Biochemist: The target is a GGDEF domain-containing protein from Gammaproteobacteria: MLSTVIVLFCRRLTESEAKALELAYQDPLTGLSNKRYVDVLFGQALQLANRPHQALAVFYIDLDNFKPINDSAGHKTGDAVLQEVARRLKASLRSTDICARIGGDEFVVIATQIEQEEYVQEIAAKLLKQMQQPVVIDGHSYELGASIGVSLHPRHGQELAKQFALPKAG

The starting minibinder is: MKKILMAVLKDKKTGEEIMLLMSIDPNEDPEERLEKEVKKWLKELKKEGYDIDNIEQEDYEVQ

A model of the two together, with the target as the first chain:
Amino acid sequence: MLSTVIVLFCRRLTESEAKALELAYQDPLTGLSNKRYVDVLFGQALQLANRPHQALAVFYIDLDNFKPINDSAGHKTGDAVLQEVARRLKASLRSTDICARIGGDEFVVIATQIEQEEYVQEIAAKLLKQMQQPVVIDGHSYELGASIGVSLHPRHGQELAKQFALPKAG
Amino acid sequence: MKKILMAVLKDKKTGEEIMLLMSIDPNEDPEERLEKEVKKWLKELKKEGYDIDNIEQEDYEVQ
Repeated sequence: MLSTVIVLFCRRLTESEAKALELAYQDPLTGLSNKRYVDVLFGQALQLANRPHQALAVFYIDLDNFKPINDSAGHKTGDAVLQEVARRLKASLRSTDICARIGGDEFVVIATQIEQEEYVQEIAAKLLKQMQQPVVIDGHSYELGASIGVSLHPRHGQELAKQFALPKAG
Repeated sequence: MKKILMAVLKDKKTGEEIMLLMSIDPNEDPEERLEKEVKKWLKELKKEGYDIDNIEQEDYEVQ
């Protein structure tokens, strides 16, 4: 199982084999990586993250209010919303960052080779801001939002929180 | 116009941390929304094999 990705890289692919690999590793609706591929890529990135200056951040993104859009406006509109979300996520990232759709309204971003916590903050701020913008489909505006879980390898969770906000009194 | 809420979940045994960020509408109750989201994330952490009995939570409000 570990060697599966290495074997694929060591082999020239025909057009048919390249298409089969694309179907196995991509989400057909959005063109992002699928869950299977992001699990492989994360495993690879995590091994490198144990080296100095190779930290990574994982952003788990769950859309707010997606199910009501499907229920009220239908699945074609919901699909268009997901495609726009994918576009916004890719536009917020470096080409070396990994973006995947892992479920119906669930997305993952992996930012690799992090040397400064500021980049993680920049990504988190961009993602929240982008998901707060309404999505316009066929002249109709749909409100979205997101809940984002961020994990760092190695850990810096509370230091990042202090840079974003003050703790609540409690 | 939406506020941003944040919580840090820390596993006391391992030191592993996850920072949760969420936007809320102005008319939502921040404490209720935080509780809902934290419960959701704890359920996901348990699926991933974490022992959630040792998770500490600290809440933040982003300005």

Structural biologist: Every structure and binding outcome here is a computational prediction, not a measurement.

Biochemist: How does binding shift, if at all, with p.Trp41Met in the binder?

Structural biologist: Predicted binding shifts downward. Trp41, on the binder's helix, rests against target Tyr60 and Gly149. Methionine yields no reliable pose, perhaps because a flexible chain cannot replace a broad ring.

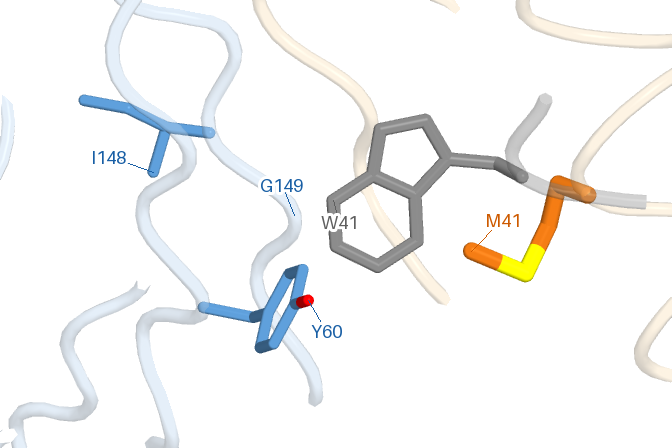
The p.Trp41Met site, with the old side chain gray, the new one orange, and target Tyr60, Ile148 and Gly149 blue. Here and below, any dashes link polar atoms that lie close in one sampled model; the text follows the consensus of the predictions, so the two can differ.

Biochemist: Would p.Trp41Arg beat the baseline?

Structural biologist: Probably not; it is predicted to fall short, and its placement is uncertain. Arginine is long, but its charge presumably suits that largely nonpolar patch poorly.

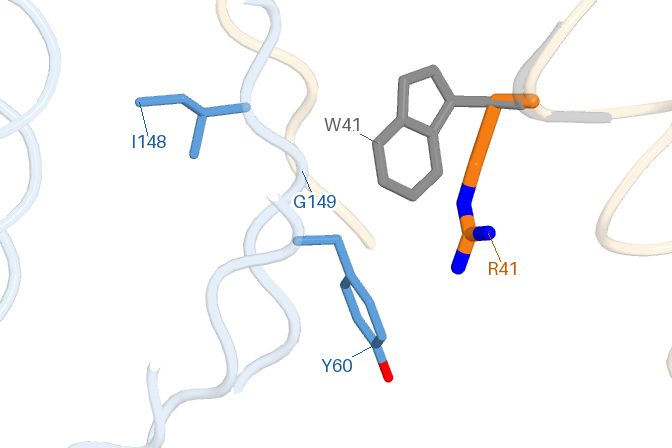
The p.Trp41Arg site with target Tyr60, Ile148 and Gly149.

Biochemist: Does p.Leu21Arg retain, exceed or fall short of baseline binding?

Structural biologist: It falls short in the prediction. Binder Leu21 pairs its backbone with target Ile148 and leans on target Leu128. Arginine gives no dependable pose, suggesting that charge is unwelcome beside this strand pairing.

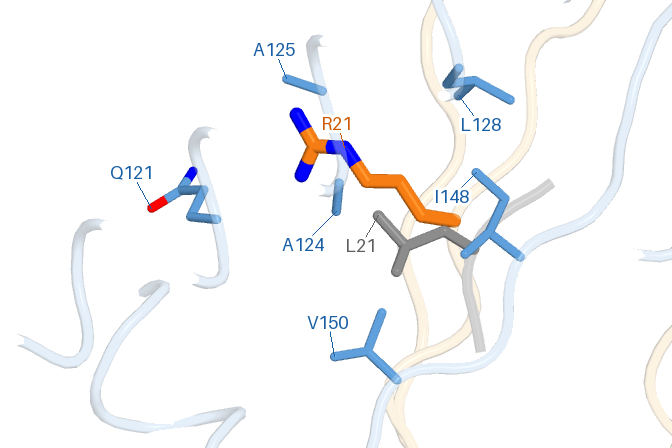
The p.Leu21Arg site with target Ala124, Leu128, Ile148 and Val150.

Biochemist: Does p.Glu16Ser shift binding?

Structural biologist: No shift is predicted, so the baseline stays. Serine gives up the salt bridge to target Arg155, while binder Glu61 gains a backbone hydrogen bond to target Leu166. The bridge seems dispensable, or its loss is offset.

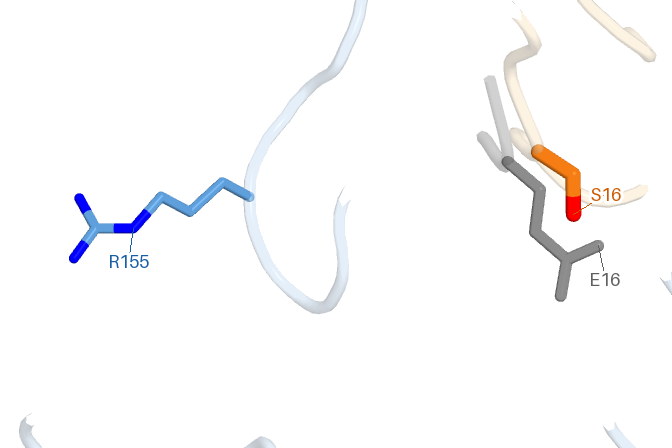
The p.Glu16Ser site with target Arg155.

Biochemist: If built, would p.Leu20Phe bind better?

Structural biologist: Probably not; weaker binding is expected. Binder Leu20 only grazes target Ile148 and Gly149, and the variant cannot be placed reliably. The larger ring may crowd the paired strands or the binder's own core.

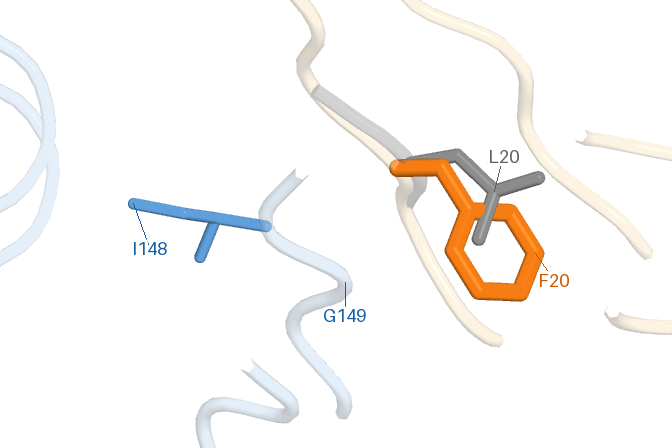
The p.Leu20Phe site with target Ile148 and Gly149.

Biochemist: Where does p.Asp59Ser stand against the baseline?

Structural biologist: It retains predicted binding and is not adopted. This binder loop loses its backbone hydrogen bond to target Lys168. The pose moves, trading some contacts for packing of binder Met6 and Met19 against target Gln121, which may compensate.

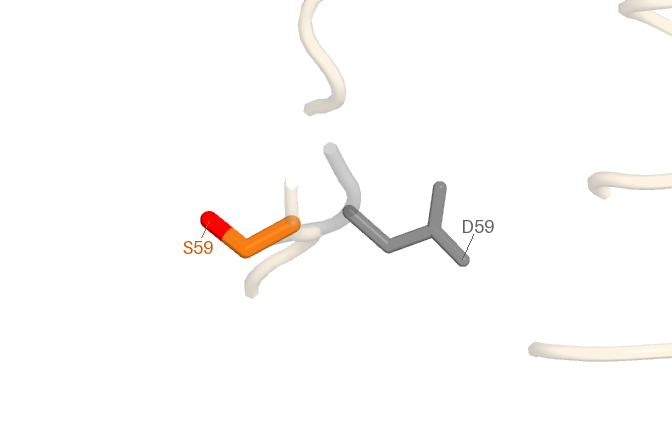
The p.Asp59Ser site, with the old binder laid onto the new pose and no target residue close enough to draw.

Biochemist: Which way, if any, does p.Trp41Leu move binding?

Structural biologist: Downward, by prediction, with no trustworthy pose. Leucine is hydrophobic, like methionine, so hydrophobicity alone seems insufficient. Target Gly149 has no side chain, probably leaving a space beside target Tyr60 that tryptophan covers well.

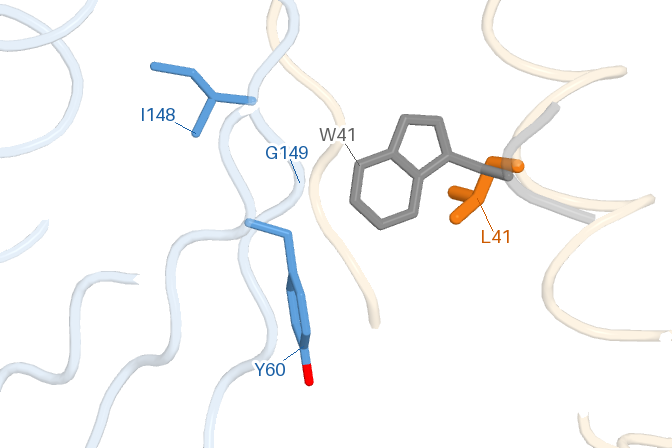
The p.Trp41Leu site with target Tyr60, Ile148 and Gly149.

Biochemist: Would p.Arg33Leu outdo the baseline?

Structural biologist: Probably not; they are predicted to be even, and the baseline stands. The binder's helix loses its salt bridge to target Asp64, and leucine finds no lasting partner as the pose adjusts. That bridge appears optional here.

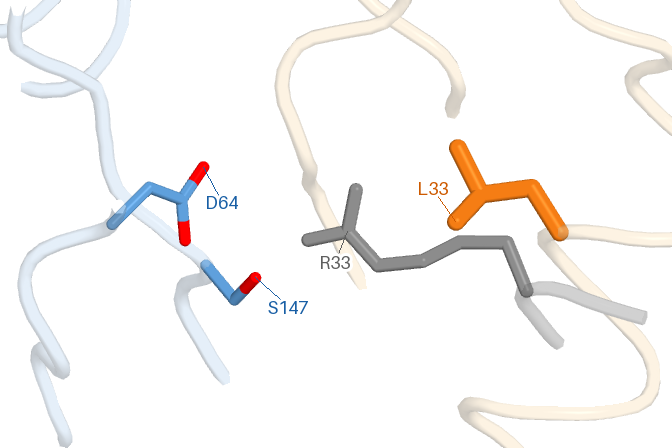
The p.Arg33Leu site with target Asp64 and Ser147.

Biochemist: Does p.Glu61Thr match, exceed or trail the baseline?

Structural biologist: It exceeds it in predicted binding and becomes the baseline. Binder Glu61 only brushes target Ala165, Leu166 and Lys168, and threonine holds no steady contact. Hydrogen bonds to target Gln158 also disappear, so the contacts do not explain the gain.

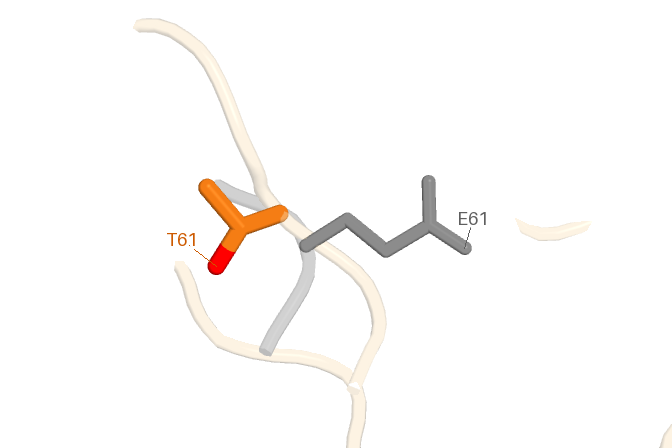
The p.Glu61Thr site, with the old binder laid onto the new pose and no target residue close enough to draw.

Biochemist: How does binding respond to p.Lys2Tyr + p.Trp41Leu + p.Tyr50Phe?

Structural biologist: Predicted binding drops sharply, with no reliable pose. In the baseline, binder Lys2 touches target Gln132, while binder Tyr50 has no steady partner. Losing the tryptophan is a plausible cause, since that hurts alone, but the other substitutions may contribute.

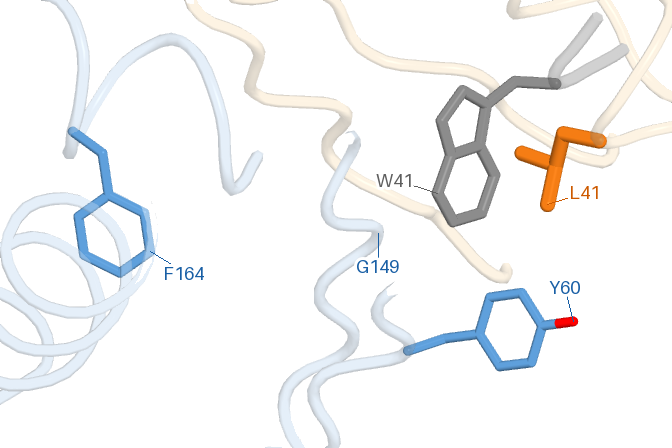
The p.Trp41Leu site with target Tyr60, Gly149 and Phe164.

Biochemist: Would p.Met22Leu beat the baseline?

Structural biologist: Most likely, yes; predicted binding improves, and it is carried forward. Both residues lie against target Ser147, but the pose shifts. The backbone of binder Lys3 gains a hydrogen bond to target Gln132, and binder Leu21 reaches target Ala125. The less flexible leucine may seat the strand better.

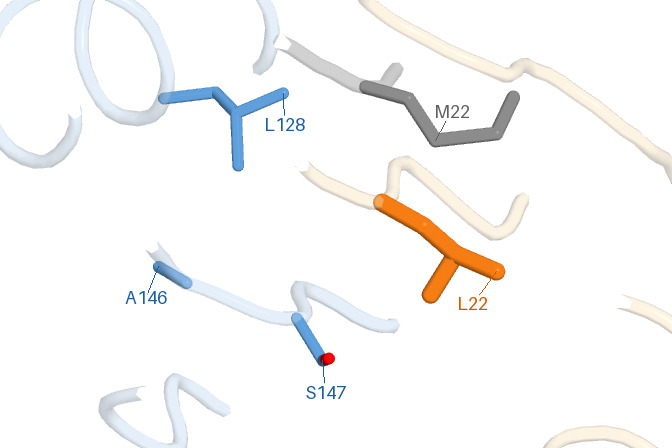
The p.Met22Leu site with target Leu128, Ala146 and Ser147.

Biochemist: How does p.Ile18Tyr + p.Glu44Tyr + p.Tyr50His compare?

Structural biologist: It falls short in computed binding and is dropped. Binder position 18 trades target Leu2 and Phe164 for Ser151 and Arg155. Binder position 44 moves from target Leu166, Pro167 and Lys168 to Tyr60, and position 50 leaves target Gln163 for Arg155. New hydrogen bonds to that arginine may not repay the lost nonpolar packing, though no single substitution can be blamed.

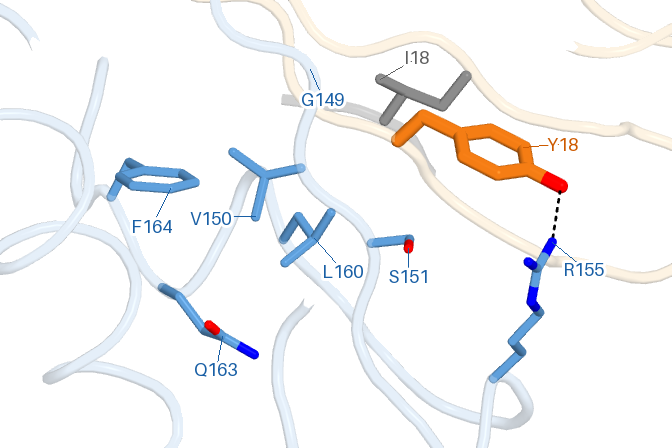
The p.Ile18Tyr site with target Ser151, Arg155, Leu160 and Phe164.

Biochemist: What shift, if any, comes with p.Leu21Tyr?

Structural biologist: An upward one is predicted, making this the baseline. The backbone pairing with target Ile148 survives as the pose moves. Leucine touches target Ala124, Ala125 and Leu128, whereas tyrosine spans Ala124 and Val150. Its ring may better fill the space between the target's helix and strand.

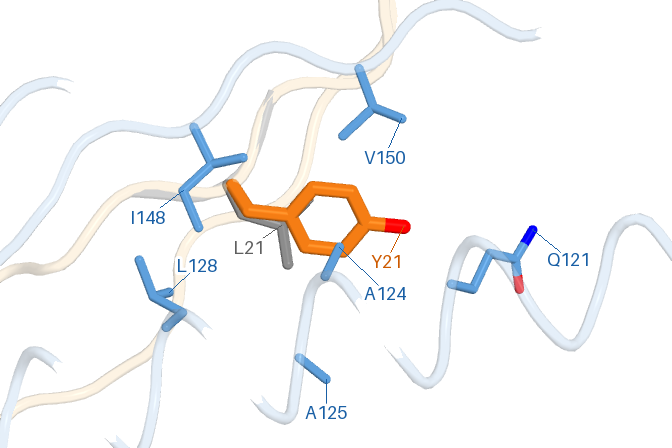
The p.Leu21Tyr site with target Ala124, Leu128, Ile148 and Val150.

Biochemist: Would p.Ile4Thr + p.Glu37Asn + p.Glu44Ile surpass that?

Structural biologist: Most likely; it is predicted to bind better, and all three are kept. Binder position 4 stays on target Leu128 but leaves Lys129. Binder position 37 still skims target Ser147, and position 44 has no steady contact before or after. Removing negative charge near target Asp62 and Asp64 might help, but the contacts show no clear cause, and credit stays with the group.

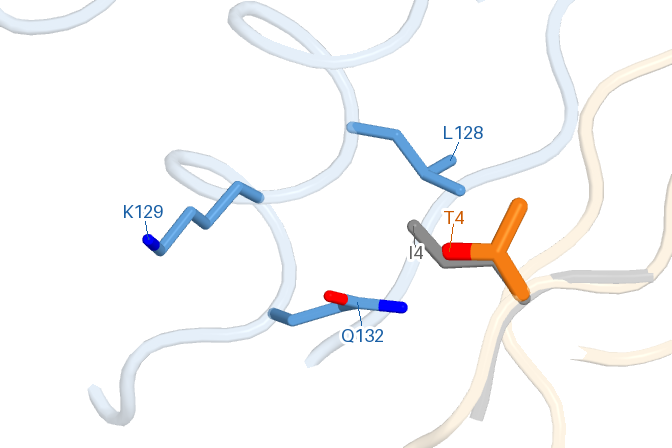
The p.Ile4Thr site with target Leu128, Lys129 and Gln132.

Biochemist: Does p.Tyr21Arg retain, exceed or fall short of baseline binding?

Structural biologist: It falls far short in the prediction. Arginine keeps the backbone bond to target Ile148 and touches target Ala124 and Ala125, but loses Val150 in a shifted pose. Again, charge seems costly in this nonpolar spot.

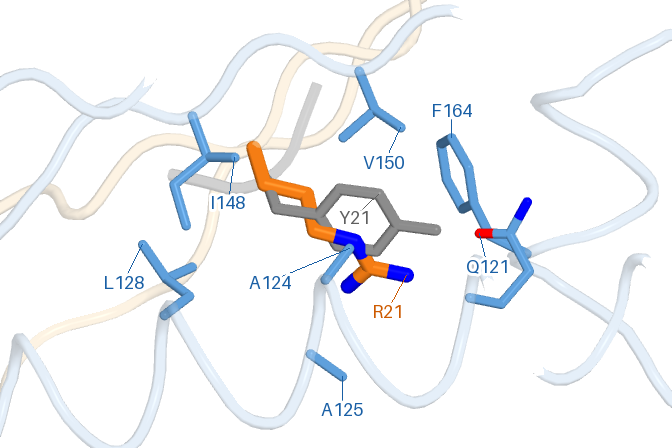
The p.Tyr21Arg site with target Ala124, Ala125, Ile148 and Val150.

Biochemist: How does p.Tyr21Ile shift binding?

Structural biologist: Steeply downward, as modelled, so tyrosine stays. Isoleucine still pairs with target Ile148 but exchanges Ala124 and Val150 for Leu128. Hydrogen bonds from binder Lys3 to target Gln132 and binder Ser23 to target Ala146 vanish. A short, branched side chain apparently lacks the ring's reach.

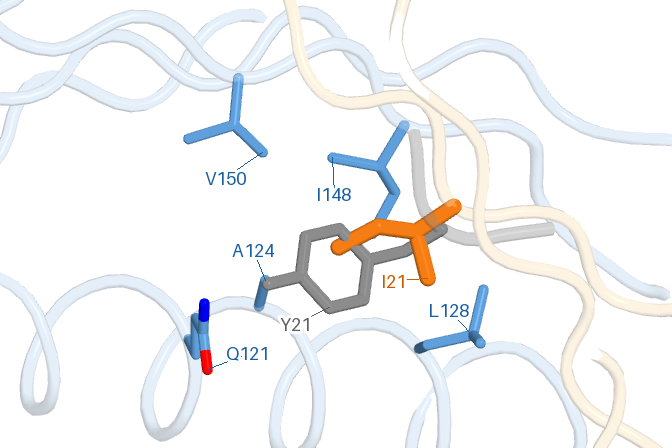
The p.Tyr21Ile site with target Ala124, Leu128, Ile148 and Val150.

Biochemist: Would p.Arg33Glu beat the baseline?

Structural biologist: Probably not; it is expected to fall short. The salt bridge to target Asp64 and hydrogen bond to target Ser147 go. Binder Lys40 picks up both partners, but binder Ser23 loses its backbone pairing with target Ala146. Since leucine is tolerated on an earlier baseline, repulsion from the aspartate may matter more than the missing bridge.

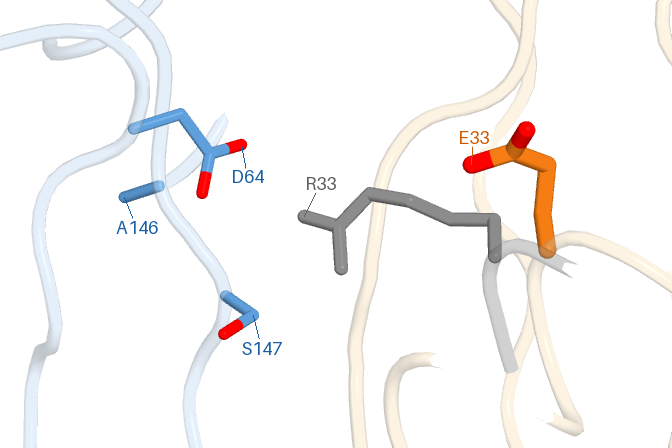
The p.Arg33Glu site with target Asp64, Ala146 and Ser147.

Biochemist: Which design comes out best overall?

Structural biologist: The one carrying p.Ile4Thr + p.Leu21Tyr + p.Met22Leu + p.Glu37Asn + p.Glu44Ile + p.Glu61Thr. Its interface is confidently modelled, and its predicted binding is far better than the starting design's.

Its sequence is: MKKTLMAVLKDKKTGEEIMLYLSIDPNEDPEERLEKNVKKWLKILKKEGYDIDNIEQEDYTVQ

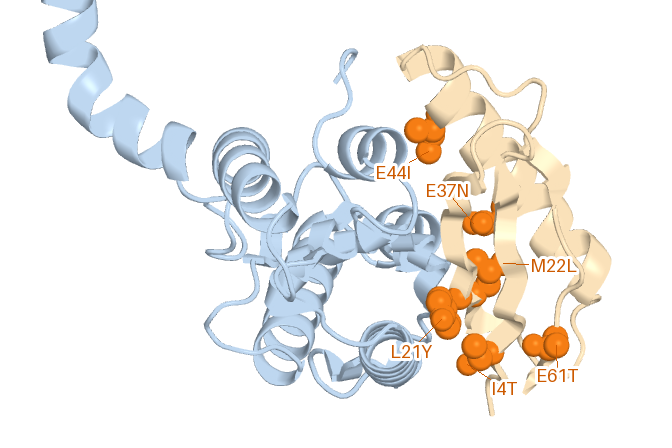
The whole final complex, with the target pale blue, the binder pale orange and side chains that differ from the start as orange spheres.

Biochemist: What does this target want from a binder?

Structural biologist: The predictions favor a binder strand whose Met19, Tyr21 and Ser23 pair, backbone to backbone, with target Val150, Ile148 and Ala146. Along it, they prefer tyrosine at 21 and leucine at 20 and 22. Nonpolar binder Ile18 sits against target Leu160 and Phe164, though no variant isolates its contribution.

On the binder's helix, they favor the broad ring of Trp41 over target Tyr60, Gly149 and Phe164. Binder Arg33 and Lys40 meet target Asp64 and Asp62, although a neutral residue at 33 can be tolerated. Threonine at binder position 61 is favored for unclear reasons. In the binder, the predictions argue against methionine, leucine or arginine at 41, arginine or isoleucine at 21, phenylalanine at 20 and negative charge at 33.